# Mutating a minibinder against a Poribacteria nucleotidyltransferase

The target is a nucleotidyltransferase from a Poribacteria bacterium.

Target sequence: MKLADIQKTLAESKDEIRREYKAEIQGIFGSYARGDFHADSDLDLLADFGESASLFDLVGLEEFLEAQFGCKVDVVSRRALRKEVRDAVAKEMVRL

Starting binder: MSKKERLRKFISDIKNEDEEGFEEAVEFIKALVEKMGINEDIDPFYEERDFEGFYNFVAKQTGLASR

All structures and binding outcomes here are computer predictions, not measurements.

## K3Y/I11L/L32Y

The predicted effect of K3Y/I11L/L32Y on binding, judged against the starting design, was a large reduction. Binder K3 had formed salt bridges with target E62 and E66, which an uncharged tyrosine could not keep. L11 lost the contact with target F56, and Y32 traded target L55 for a hydrogen bond to E62, apparently too little compensation. The starting design remained the current lead.

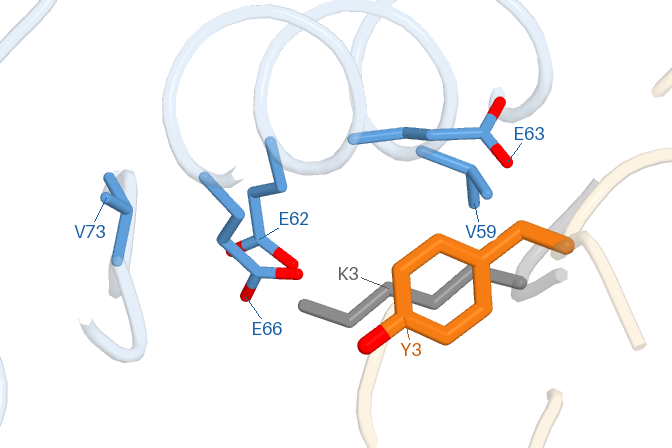
K3Y near target V59, E62, E63 and E66, with the old side chain gray, the new one orange and target residues blue. The close-ups each come from a single predicted structure, whose polar contacts are dashed; the text goes by what most predictions agree on, which may be fewer bonds.

## L32A/V33F/T62V

L32A/V33F/T62V, when placed in the current lead, shifted predicted binding very unfavorably. Binder L32 had covered target L55, L58 and V59, whereas alanine only grazed L55. Binder F33 gained packing against that leucine, and V62 kept the threonine's contacts with target L55 and F56. Stripping the hydrophobic bulk from position 32 was the likeliest cause.

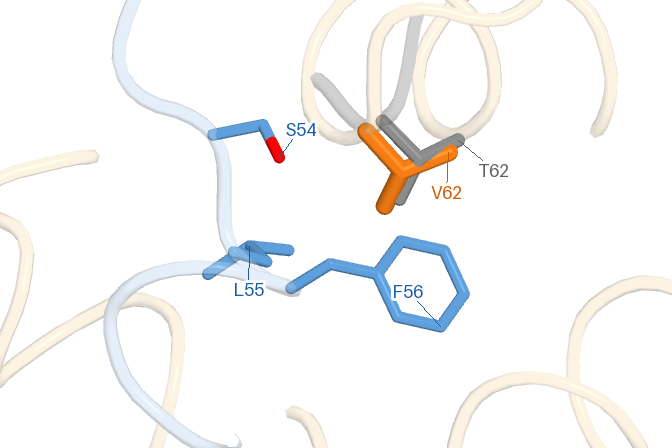
T62V beside target S54, L55 and F56.

## K4R/L7I/V33I

In the modelled complex, the K4R/L7I/V33I variant bound less favorably than the current lead. Binder R4 still touched target F56 but lost a backbone hydrogen bond with E63. I7 exchanged target L55 for V59, while I33 picked up L55. Binder I11 also came off target F56, so the β-branched isoleucines may have disturbed the hydrophobic fit.

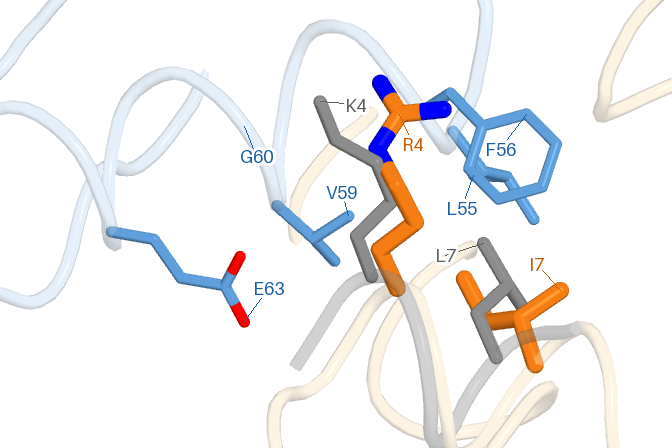
K4R and L7I with target L55, F56, V59 and E63.

## K4R/D13V/P44S

With K4R/D13V/P44S, the binder was expected to bind more tightly. This time R4 lay against target F56 and V59 and formed a salt bridge with E63, which the lysine had not. A long side chain with a charged tip suits that greasy surface beside an acid. Binder V13 and S44 had no consistent target contact but could have helped indirectly. All three mutations were carried forward.

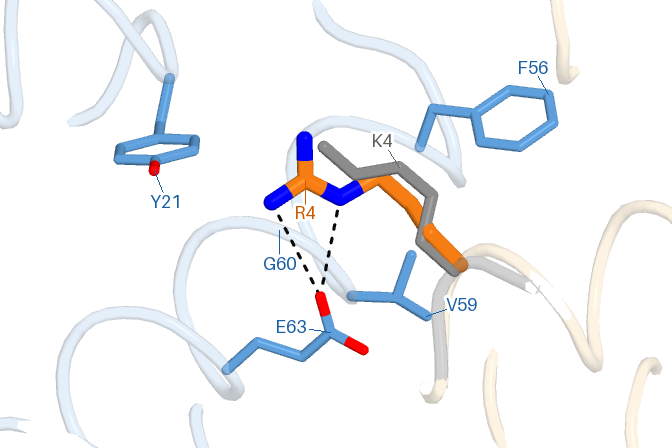
K4R with target F56, V59, G60 and E63.

## R8M/K35W/Q61N

Against the new lead, the computed effect of R8M/K35W/Q61N was a large drop in binding. Binder K35 had rested on target L58 and V76 while pairing with E62 and D74. Tryptophan touched E62 and kept the backbone hydrogen bond to target S77, but lost both salt bridges and the original packing. Binder M8 and N61 preserved their predecessors' contacts, making K35W the main suspect.

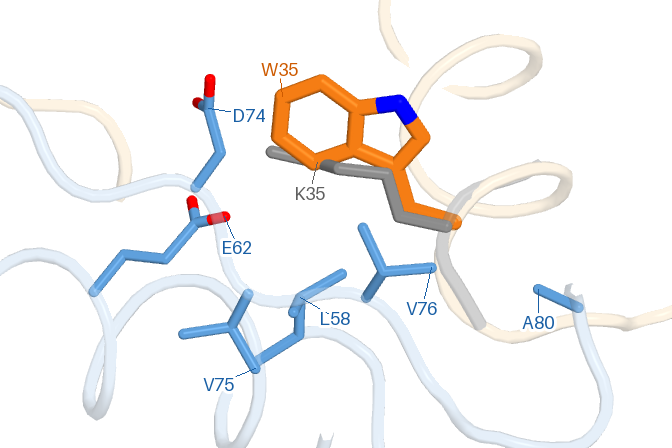
K35W among target L58, E62, D74 and V76.

## R4L/L32F/T62A

Placing R4L/L32F/T62A in the current lead shifted predicted binding unfavorably. Binder L4 packed against target V59, G60 and E63 but could not form the salt bridge. F32 and A62 each lost target L55, as did the unchanged binder M36. Both the missing charge and the thinner cover over that leucine plausibly mattered.

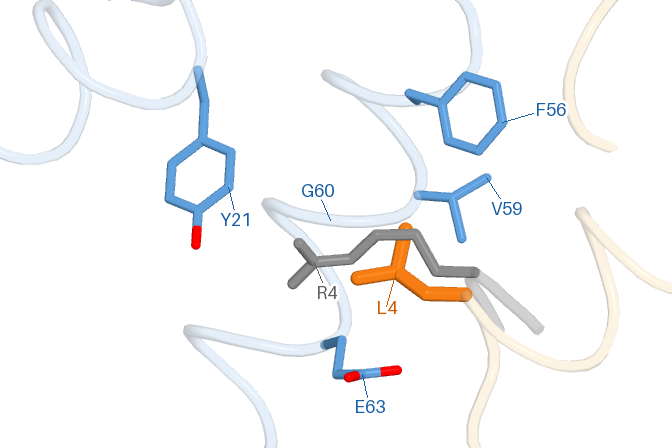
R4L with target F56, V59, G60 and E63.

## S2R/L32N/K35Y

In simulations, the S2R/L32N/K35Y variant bound far less favorably than the current lead. Binder R2 touched target E63 without the serine's hydrogen bond. N32 kept only L58 of its three hydrophobic target partners, and Y35 lay against target D74 and V76 with no salt bridges. The variant had put a polar group on a greasy patch and removed a charge beside two acids, probably both costly.

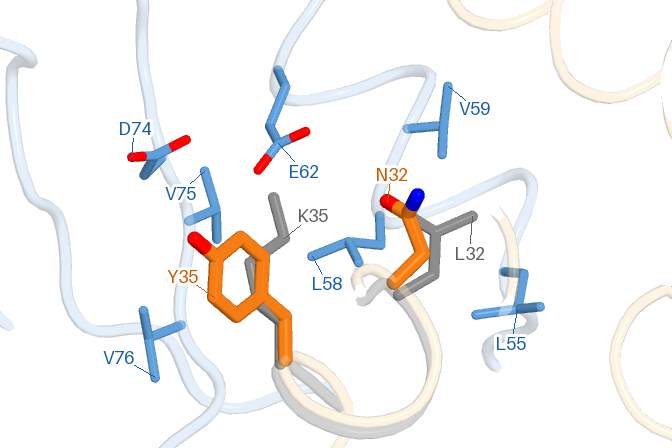
K35Y and L32N near target L55, L58, V59, E62 and D74.

## I11K/K35E/M36E/I38K

With I11K/K35E/M36E/I38K, the binder was expected to bind much less tightly. No reliable pose emerged, so only the old contacts offered clues. K35E would put an acid beside target E62 and D74, and M36E would push another toward F49, L55 and L58. Binder I11 and I38, which had touched target F56 and grazed L55 respectively, also became charged.

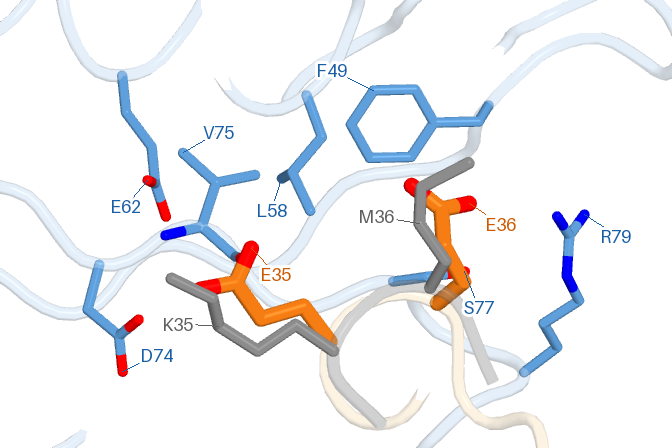
M36E and K35E laid onto the earlier design's pose, near target F49, L58, E62 and D74.

## S2K/I11Y/L32R/G37Q

The predicted effect of S2K/I11Y/L32R/G37Q was a steep loss of binding, again without a trustworthy pose. L32R would bring a charge onto target L55, L58 and V59, a plausible cause. However, the variant also removed the serine that bonded to target E63, enlarged the residue facing F56, and replaced a loop glycine near target R79 and A80.

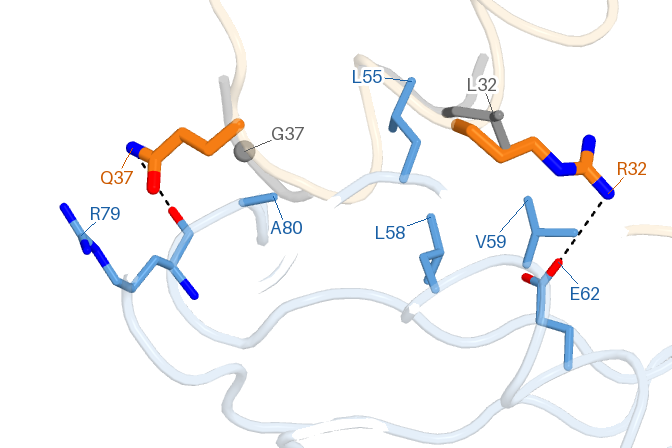
L32R and G37Q with target L55, L58, V59, R79 and A80.

## R8K/M36L/Q61Y

R8K/M36L/Q61Y left predicted binding about where it was. Binder K8 still touched target F56, and Y61 kept the packing and backbone hydrogen bond with target L55. L36 retained target F49 but lost A53, L55 and L58, perhaps offset by new backbone hydrogen bonds to S77 and by binder V33 settling against target L55. The current lead was kept.

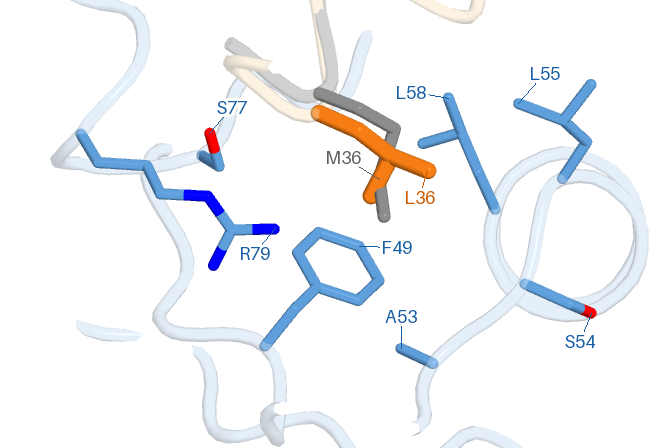
M36L with target F49, A53, L55, L58 and S77.

## E23K/A31E/A59M

In the modelled complex, the E23K/A31E/A59M variant bound more favorably than the current lead. The contacts did not readily explain why: binder K23 and M59 made no lasting target contact, and E31 sat near the like-charged target D74. Binder K35 and M36 gained backbone hydrogen bonds to target S77, but so had several poorer variants. This became the current lead.

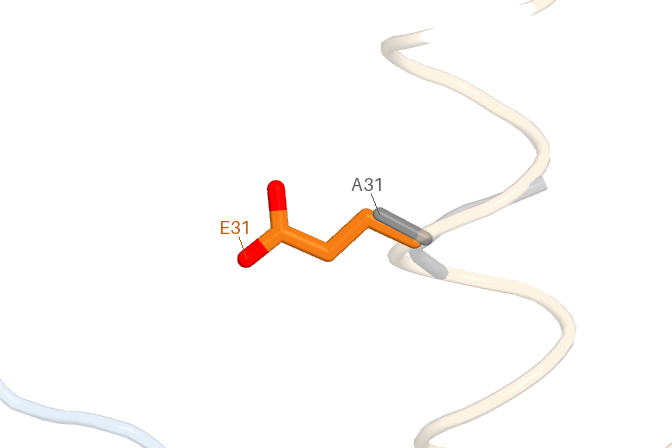
A31E, with no target residue close enough to be drawn.

## M36I/Q61W/G63S

With M36I/Q61W/G63S, the binder was expected to bind far more weakly. Binder I36 kept target F49 and L58 but lost A53 and the backbone hydrogen bonds to S77 and R79, and neighboring K35 slipped off target V76. W61 held its contacts, while S63 lost the glycine's faint touch on target S54. Since leucine had been tolerated at 36, β-branching may have been the problem, though losing the loop glycine could also have hurt.

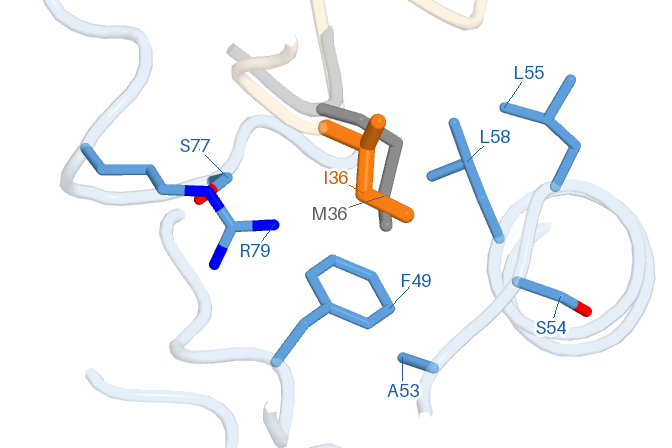
M36I with target F49, A53, L58, S77 and R79.

## R4K/R8Y/R49E/Q61Y

Judged against the current lead, the computed effect of R4K/R8Y/R49E/Q61Y was a reduction in binding. Going back to lysine at binder position 4 gave up the salt bridge with target E63 and moved the packing from V59 and G60 to F56. Binder Y8 and Y61 kept the existing contacts, and E49 had none. This supported a preference for arginine at 4 without isolating it.

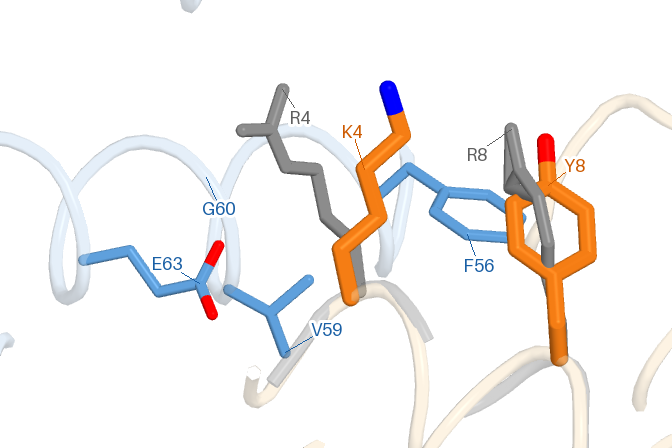
R4K and R8Y with target F56, V59, G60 and E63.

## R4K/L7A/L32V

R4K/L7A/L32V shifted predicted binding sharply for the worse. Binder K4 had no stable target contact, A7 lost target L55, and V32 touched L55 and V59 but no longer L58. The whole pose moved, and binder K3 lost its salt bridge with target E62. The two leucines had probably helped hold the binder in register.

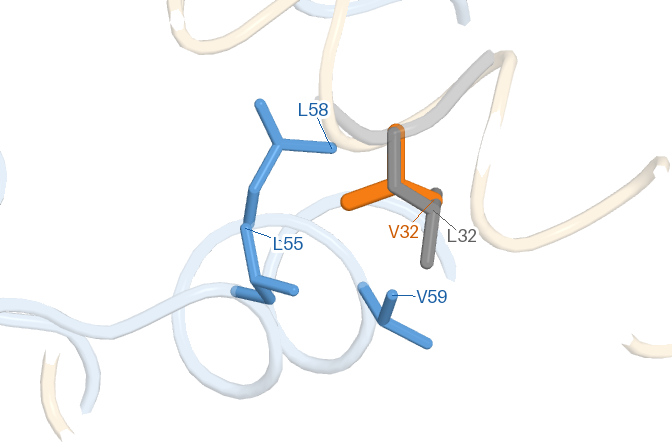
L32V against target L55, L58 and V59.

## L7F/I11V/I38L/T62V

In simulations, the L7F/I11V/I38L/T62V variant bound much less favorably than the current lead. Binder F7 kept target F56 but lost L55, V11 fell short of F56, and V62 lost both. L38 only brushed target L55, as before, and binder Q61 lost its backbone hydrogen bond there. All the new residues were hydrophobic, suggesting that this patch needed shape as well as greasiness.

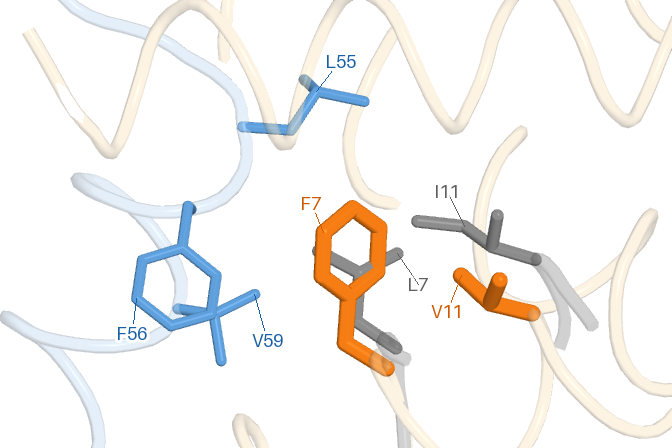
L7F and I11V with target L55, F56 and V59.

## K3Y/V33W/Q61T

With K3Y/V33W/Q61T, the binder was expected to bind far less tightly, and it could not be placed with confidence. Tyrosine again removed the charge that had paired with target E62 and E66. W33 might have crowded target L55, which the valine had only skimmed, and a β-branched T61 might have disturbed the backbone hydrogen bond to that residue.

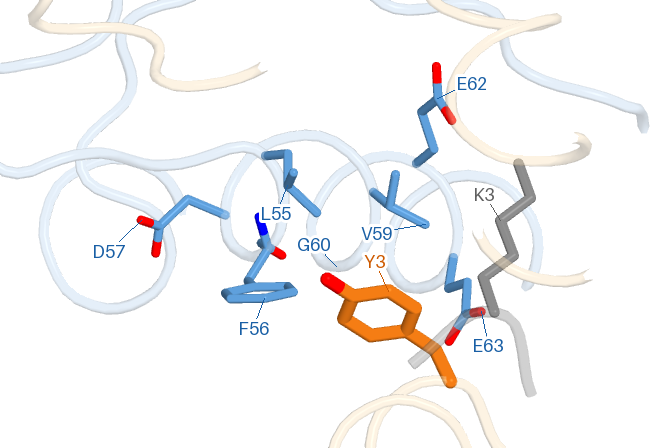
K3Y with target V59, E62 and E63.

## K9Y/F22L/N56R/K60I

The predicted effect of K9Y/F22L/N56R/K60I was an improvement in binding. None of these binder positions had steady contact with the target before or after. The one gain was a hydrogen bond from binder K3 to the backbone of target V73. The mutations may have subtly adjusted the binder's fold, but the contacts left the cause open. All four were carried forward.

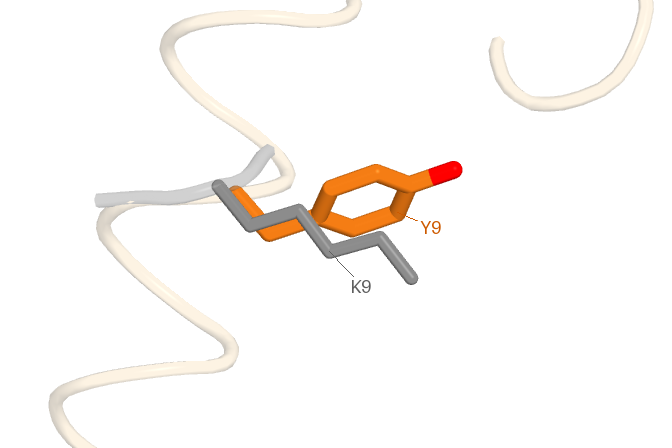
K9Y, with no target residue near enough to be shown.

## L7Y/L32Q/Q61R

L7Y/L32Q/Q61R, when placed in the new lead, shifted computed binding strongly downward. Binder Q32 kept only target V59, losing L55 and L58. Y7 added target V59 to the leucine's contacts and R61 preserved the glutamine's, but binder I11 lost target F56 and K35 lost V76. A polar residue at 32 again looked like a poor match, and the bulkier Y7 may have displaced I11.

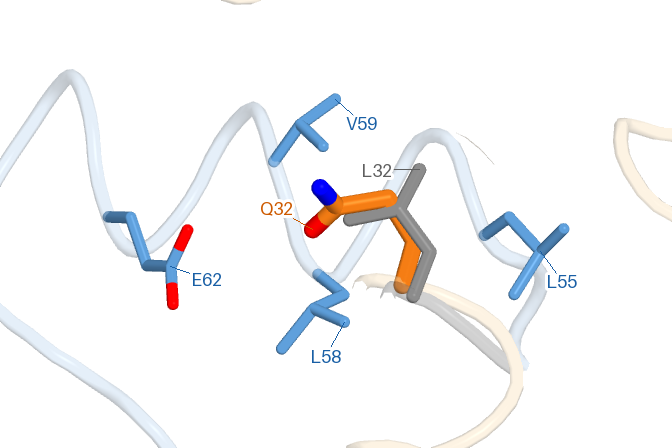
L32Q with target L55, L58, V59 and E62.

## K3L/L7F/I11T/M36S

In simulations, the K3L/L7F/I11T/M36S variant bound far less favorably than the current lead, with no dependable pose. K3L removed the partner of target E62 and E66, and L7F changed the shape facing L55 and F56. I11T and M36S put small polar residues where hydrophobic ones had covered target F56 and the F49/L58 patch. Any of these could have contributed.

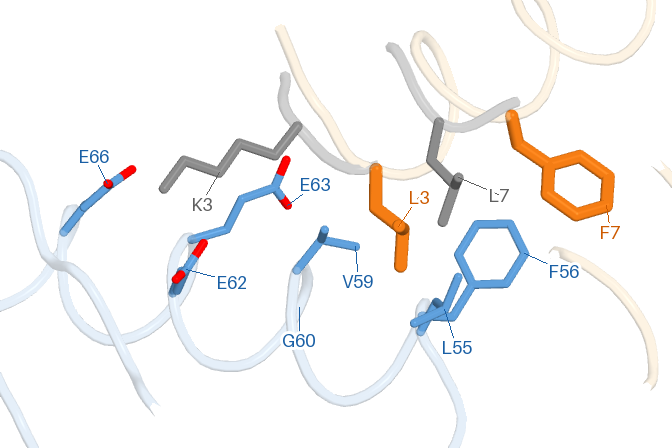
K3L and L7F laid onto the earlier design's pose, near target L55, F56, E62 and E66.

## The best design

The best design combined K4R/D13V/P44S, E23K/A31E/A59M and K9Y/F22L/N56R/K60I. It was predicted to bind far better than the start, with a confidently modelled interface.

Final sequence: MSKRERLRYFISVIKNEDEEGLKEAVEFIKELVEKMGINEDIDSFYEERDFEGFYRFVMIQTGLASR

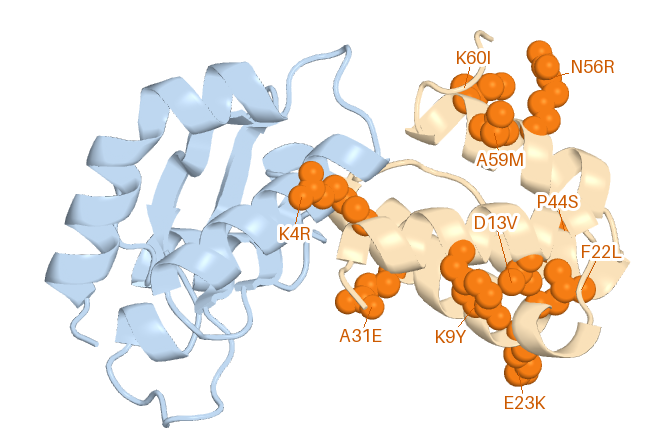
The whole final complex, with the target pale blue, the binder pale orange and side chains that differ from the start as orange spheres.

## What this target wants from a binder

The predictions favored close-fitting aliphatic residues over the target's helical patch of L55, F56, L58 and V59. That meant binder L7 and I11 on the F56 side, L32 across the middle, and M36 reaching toward target F49. Every variant that replaced L7, I11 or L32 did worse, although each carried other mutations too. At 36, leucine was tolerated, while isoleucine, serine and glutamate appeared only in much poorer variants.

Along the acidic rim, the predictions favored long, positively charged side chains: binder K3 for target E62 and E66, R4 for E63, and K35 for E62 and D74. Their carbon chains also packed against target V59 or L58.

Binder Q61 and T62 completed the cover over target L55. Position 61 bonded through its backbone and kept that bond with several different side chains, while threonine remained the favored residue at 62. Position 8, beside target F56, tolerated lysine in place of arginine.

The changes to avoid, by these predictions, were polar, smaller or bulkier replacements for the central leucines, and losing the positive charge at 3, 4 or 35. Most retained mutations lay outside the direct contacts, so the modelled gains came largely with the original interface left intact.